Client: My target is a DUF4258 domain-containing protein. What is the site like?

Consultant: It spans strands, helices and loops, with exposed leucines and tryptophans bordered by arginines.

Client: The target sequence is: MTPRGQRDYGGVRLSRHAVERFVERFGVEADRAEARLREALGRTRRLGRNPANGAIAVLALHEGRTLVAVLQDGTCLTVLTWNQFEPRLPDFGRPKVPRKWGRTLARLAAPVDEPKPRRPQS

My 92-residue starting minibinder is: SERKKLLRKDERNLIKLLHYAYVNDLAETFVDHSKRMKAYRKELKAGKDKKEVKAKMKQAKKDMFANLRHVKGIFIKDVKEARRIYAKLIAQ

Predicted starting complex, target first:
Amino acid sequence: MTPRGQRDYGGVRLSRHAVERFVERFGVEADRAEARLREALGRTRRLGRNPANGAIAVLALHEGRTLVAVLQDGTCLTVLTWNQFEPRLPDFGRPKVPRKWGRTLARLAAPVDEPKPRRPQS
Amino acid sequence: SERKKLLRKDERNLIKLLHYAYVNDLAETFVDHSKRMKAYRKELKAGKDKKEVKAKMKQAKKDMFANLRHVKGIFIKDVKEARRIYAKLIAQ
């Protein structure tokens, strides 16, 4: 099977650390935190894999806000806000694409509208 | 205002991550295809029915392009939803 974009990780084990970080970082009530985190993990996008340890980073939303979960060996190890994940983004890469597909990848990856540039000042 | 400026920054960051995930999906699709083709070439060398294996290879290429279109569709939908959410938040 090839990737589909959306990934359901709602069935992974949730470490106590991940649930505690979810409460702390996203302000979720402790008695609902596990269920809410599973719900968020049911609709994710895969950001990449850390080659040093095999962990994957997945993007989810909690109430419209960015949530990044780090998963390893069937377990959600932690959850991060964007500010916490940003410095770690370089650790998570995608697989090297065969050279014959390099131009096709570049064409498909090009601009479905980058966040935008500035406007001219007048 | 400061609130709207922060929301626009949050929106840009979310879309950046959605794009990053999209490019990851594209890369994985190409790698998966390359693995499939390598396996089929090995079947040919092992003497499997050439007509059958070559038909599978042709279908695998069609499947790869269908998957590429599918992941792009998901990305377009995700960006549209992100922009809808943030437009609503900014309007408050």

Consultant: The binder's first helix makes most of the contacts, supported by its second. Every structure and outcome here is a computed prediction, without experimental confirmation.

Client: Relative to that starting baseline, would L to K at position 18, Y to F at 20 and A to L at 21 raise or lower binding?

Consultant: Lower it sharply, most likely. In the first helix, K18 gives up leucine's contact with target L59. Binder F20 still meets target L47 and L89, but lacks the hydroxyl to hydrogen-bond with the F92 backbone. Binder L21 stays against target R45, where its bulk may crowd the strand.

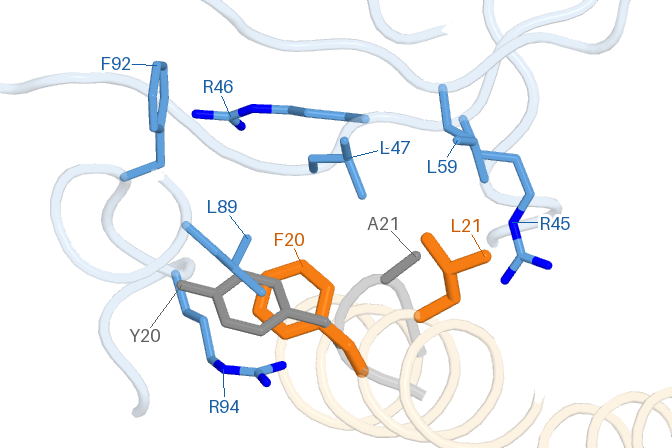
Y to F at 20 and A to L at 21 near target R45, L47 and F92, with old side chains gray, new ones orange and target residues blue. Throughout, dashed lines are the polar contacts of just the one model drawn; only those that persist from model to model count as bonds in the text.

Client: I'm worried S to T at position 34, F to I at 65 and L to M at 68 might wreck binding. Should I be?

Consultant: No, predicted binding is about the same, so the baseline stays. Binder T34 gains contact with target P98 and a hydrogen bond to W101, while the second-helix substitutions loosen contact with target W101 and L108. These effects may cancel.

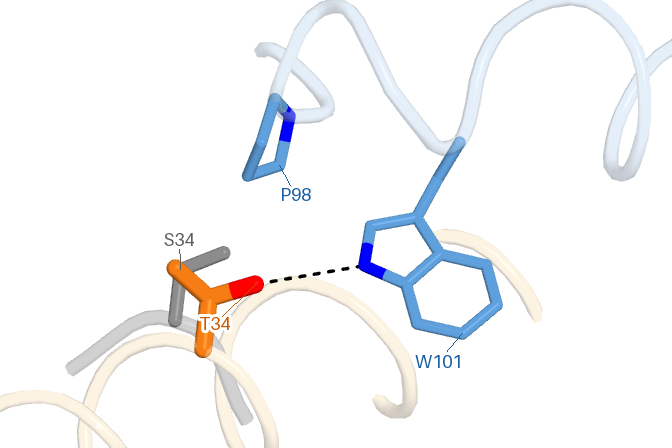
S to T at 34 beside target P98 and W101.

Client: Would N to D at position 13, N to S at 24 and F to Y at 30 make the binder better?

Consultant: Probably not; predicted binding is far worse. The shorter S24 no longer reaches target L47. Binder D13 adds a hydrogen bond to target W82, and Y30 keeps phenylalanine's partners. Placing a charge and a hydroxyl against greasy surfaces may be costly, but the contacts hardly explain so large a drop.

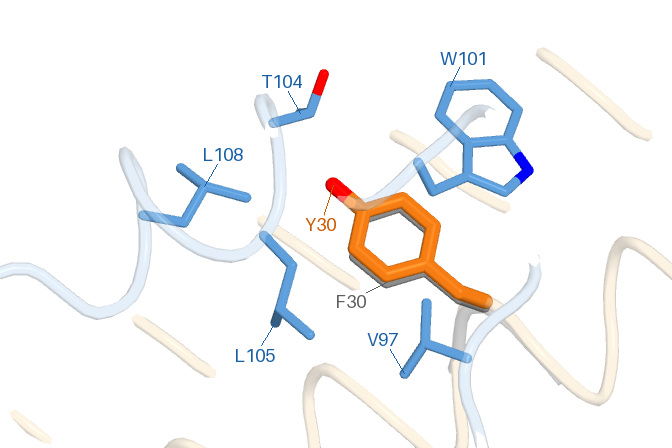
F to Y at 30 among target V97, W101 and L105.

Client: Would L to S at position 17, N to F at 24, E to V at 28 and F to W at 30 raise or lower binding?

Consultant: Lower it, the prediction says. Binder S17 hydrogen-bonds to target T66 but lets go of L47, and valine at 28 cannot keep the salt bridges to target R7 and R46. Broader packing by binder F24 apparently fails to compensate, while W30 finds no new partners.

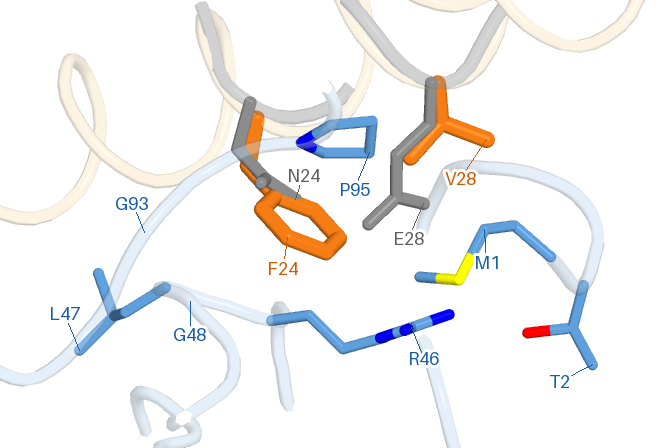
N to F at 24 and E to V at 28 near target R46, L47 and P95.

Client: Should I worry about N to W at position 13, H to F at 19, A to W at 21 and T to L at 29?

Consultant: Yes, binding is predicted to worsen greatly. This mutant cannot be placed reliably, so its contacts are unknown. In the baseline, binder N13 meets target W82, H19 bonds to the target's A109 backbone, and A21 lies against target R45. The tryptophans may simply not fit.

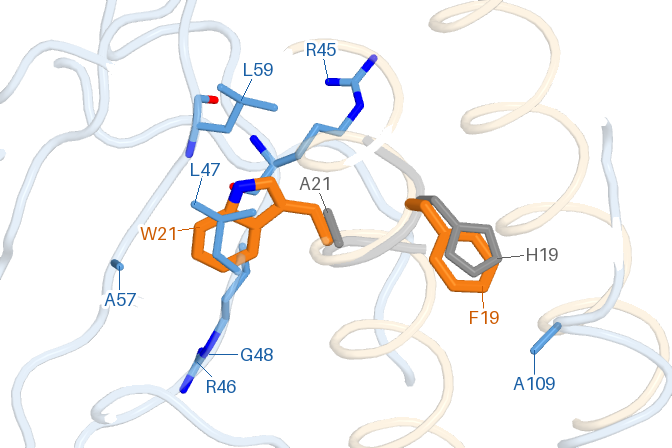
A to W at 21 and H to F at 19, overlaid on the baseline pose near target R45, L59 and A109.

Client: Would L to I at position 14, E to H at 28 and V to I at 71 improve things?

Consultant: Probably not; modelled binding looks unchanged. Both isoleucines preserve their predecessors' packing, and I14 also reaches target T66. Binder H28 loses the salt bridges but rests against target R4 and P95, so those bridges appear dispensable in this combination.

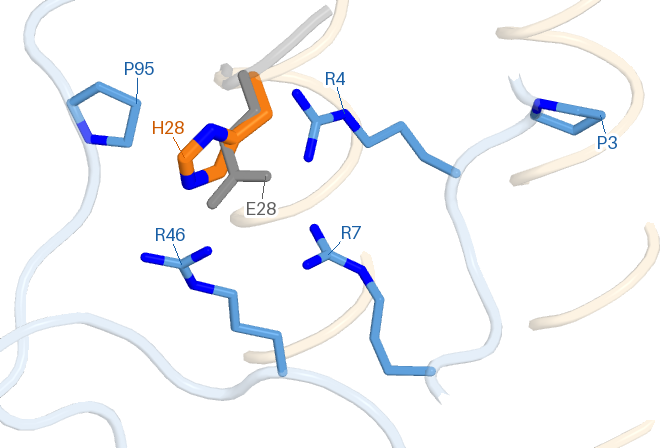
E to H at 28 near target R4, R7, R46 and P95.

Client: Which way would L to I at position 18, F to K at 30 and I to F at 76 move binding?

Consultant: Down, by prediction. Binder F30 covers target V97, W101, T104 and L105, whereas lysine retains only W101, and its charge probably suits that hydrophobic patch poorly. Binder I18 also slips from target L59, though F76 gains contact with target V112.

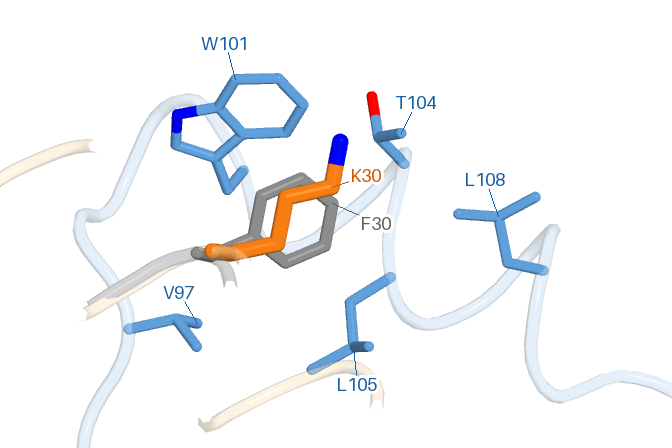
F to K at 30 facing target V97, W101 and L105.

Client: Could E to V at position 28, D to K at 32 and M to W at 64 hurt binding?

Consultant: Yes, it is predicted to worsen. Binder V28 forfeits the salt bridges to target R7 and R46, while K32 brings positive charge near target R4. Both plausibly suit this arginine-rich edge less well. Binder W64 meets target W101, as methionine does.

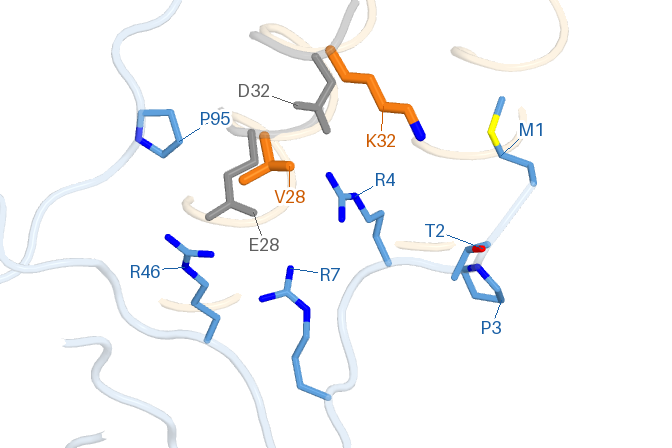
E to V at 28 and D to K at 32 near target R4, R7 and R46.

Client: Would L to H at position 18, K to A at 42 and E to Q at 81 make the binder better?

Consultant: Probably, yes. Predicted binding improves, and this mutant becomes the baseline. Binder H18 keeps the contact with target L59, and neighbouring L17 gains target F85. Positions 42 and 81 make no lasting target contact before or after. The F85 contact also appears in poorer mutants, so the cause is unclear.

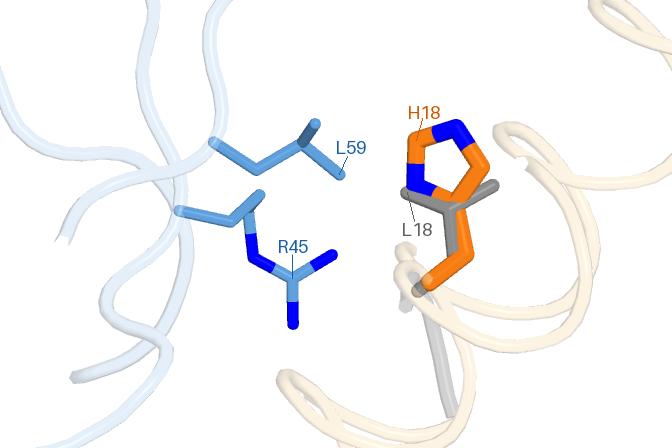
L to H at 18 beside target R45 and L59.

Client: Against this baseline, would H to L at position 18, Y to R at 20, N to H at 24 and L to K at 89 raise or lower binding?

Consultant: Neither; it is expected to stay level. Binder R20 hydrogen-bonds to the target backbone at L89 and F92, and binder K89 does so at G64. Possibly offsetting that, H24 loses asparagine's bond to the target's R46 backbone, and the salt bridges from binder D10 and D25 disappear.

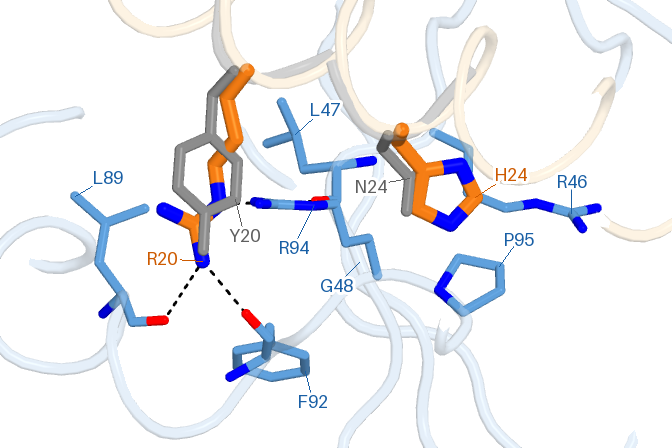
N to H at 24 and Y to R at 20 near target R46, L89 and F92.

Client: I'm worried about K to Q at position 9, H to R at 19 and F to L at 30. Should I be?

Consultant: No, they seem to leave predicted binding alone, and none carries forward. Binder L30 still covers target V97, W101 and L105, suggesting that an aromatic ring is unnecessary. Binder R19 loses the bond to target A109, and position 9 stays off the interface.

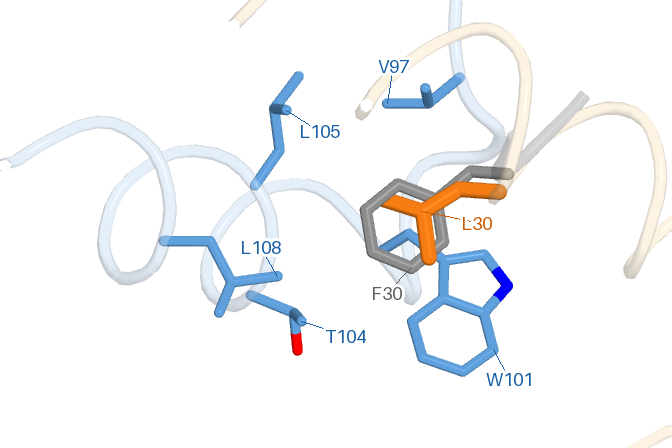
F to L at 30 among target V97, W101 and L105.

Client: Would N to V at position 13, E to L at 28, L to D at 68 and F to W at 75 help?

Consultant: Probably not; computed binding is far worse, with no trustworthy arrangement of the complex. The substitutions remove binder E28's charge beside the target's arginines and put an acid where leucine meets target L108. Either could hurt, as could disturbing the packing of positions 13 and 75 against target W82 and V112.

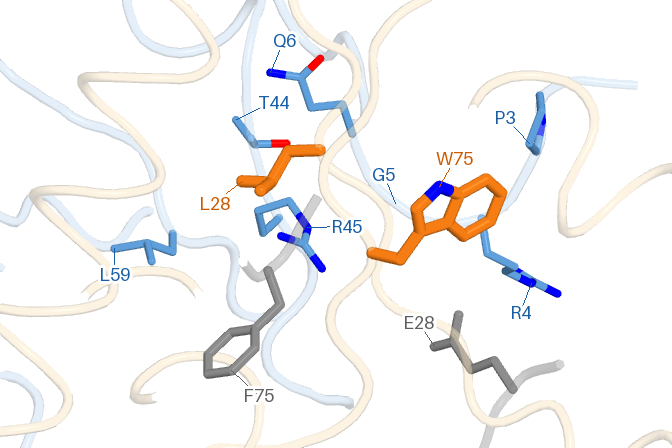
E to L at 28 and F to W at 75, overlaid on the baseline pose with target R4, R45 and L59.

Client: Would H to R at position 19, Y to K at 20, D to A at 25 and F to L at 30 raise or lower binding?

Consultant: Raise it, the prediction says, making this the baseline. Binder K20 does tyrosine's job, lying along target L47 and L89 and hydrogen-bonding to the F92 backbone. Binder A25 trades a salt bridge with target R45 for contact with R4. Since R19 and L30 are neutral alongside Q9, the gain may come from positions 20 and 25, though neither is isolated.

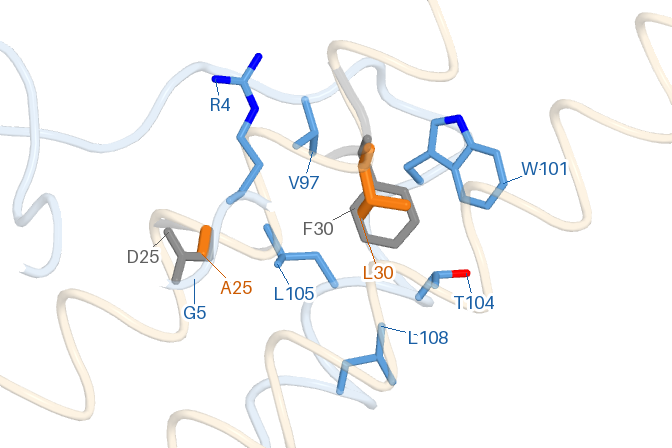
F to L at 30 and D to A at 25 with target R4, V97, W101 and L105.

Client: Might V to W at position 23, H to S at 33 and R to N at 83 wreck binding?

Consultant: No, little change is predicted, and the baseline stands. Binder W23 extends beyond target A109 to R94 and L105, while the small S33 loses target W101, perhaps an even trade. Position 83 hardly engages the target either way.

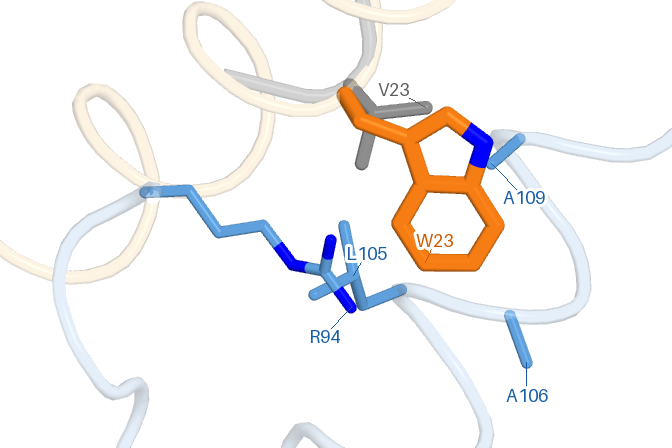
V to W at 23 near target R94, L105 and A109.

Client: Would A to Q at position 21, I to Q at 74, D to W at 78 and I to Y at 85 make the binder better?

Consultant: Probably not; modelled binding is much worse. Binder Q21, W78 and Y85 all gain partners, but Q74 loosens from target G5 and R45, and position 78 loses its R45 salt bridge. Binder D10 and L14 also leave the target's strands for W82, suggesting that the added bulk shifts the helix.

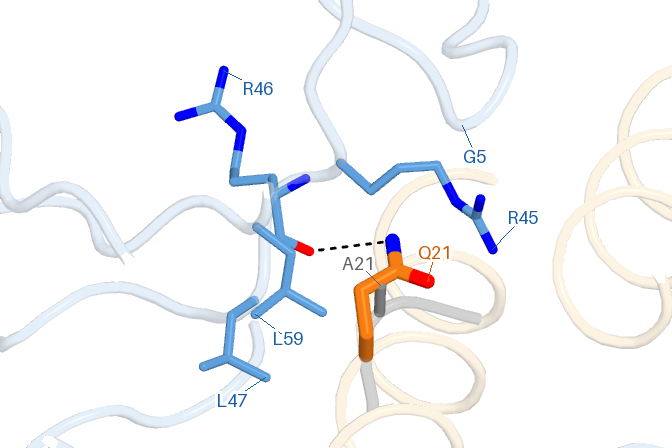
A to Q at 21 near target R45, R46, L47 and L59.

Client: Would E to M at position 28, L to H at 30, D to E at 32 and R to K at 83 raise or lower binding?

Consultant: A large fall is predicted, and the binding mode becomes uncertain. Methionine cannot replace binder E28's salt bridge with target R46, and histidine is probably too polar for the target's V97, W101 and L105 patch. The other substitutions preserve charge, although position 32's bridge to target R4 could depend on length.

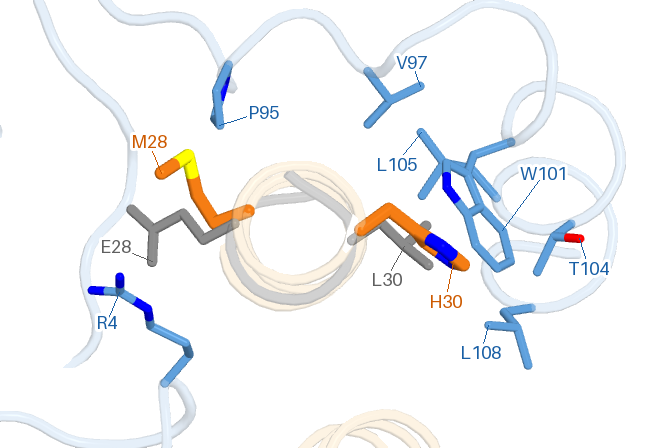
E to M at 28 and L to H at 30, overlaid on the baseline pose near target R4, P95 and W101.

Client: Which design comes out best?

Consultant: The one carrying H18, R19, K20, A25, L30, A42 and Q81. It is predicted to bind better than the start, with a confidently modelled interface.

Its sequence is: SERKKLLRKDERNLIKLHRKAYVNALAETLVDHSKRMKAYRAELKAGKDKKEVKAKMKQAKKDMFANLRHVKGIFIKDVKQARRIYAKLIAQ

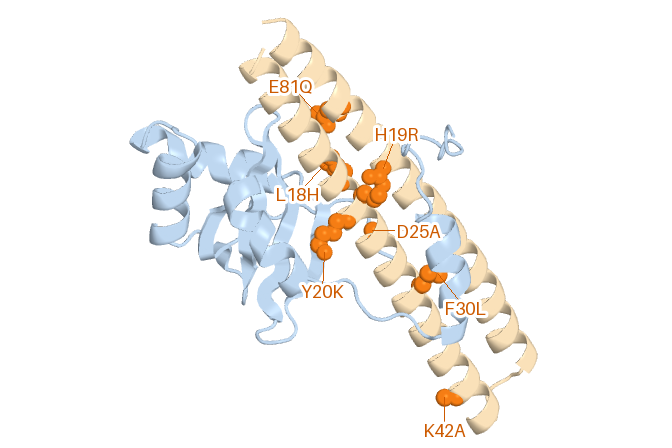
The final complex, with the target pale blue, the binder pale orange and side chains that differ from the start as orange spheres.

Client: What does this target want from a binder?

Consultant: The predictions favor hydrophobic side chains along the first helix: binder L14 and L17 against the target's strand leucines, L26 against target L105 and L108, and leucine or phenylalanine at 30 beside target W101. Position 20 suits a long hydrogen-bond donor that reaches the target's F92 backbone. Around these, binder D10, E28, D32 and D78 pair with target R65, R46, R4 and R45, respectively.

They also favor keeping binder A21 small and N13 unchanged, and avoiding polar groups at 30 or purely hydrophobic residues at 28. Those warnings are inferences, because the substitutions come in groups. Extra contacts from bulkier side chains do not by themselves bring better predicted binding.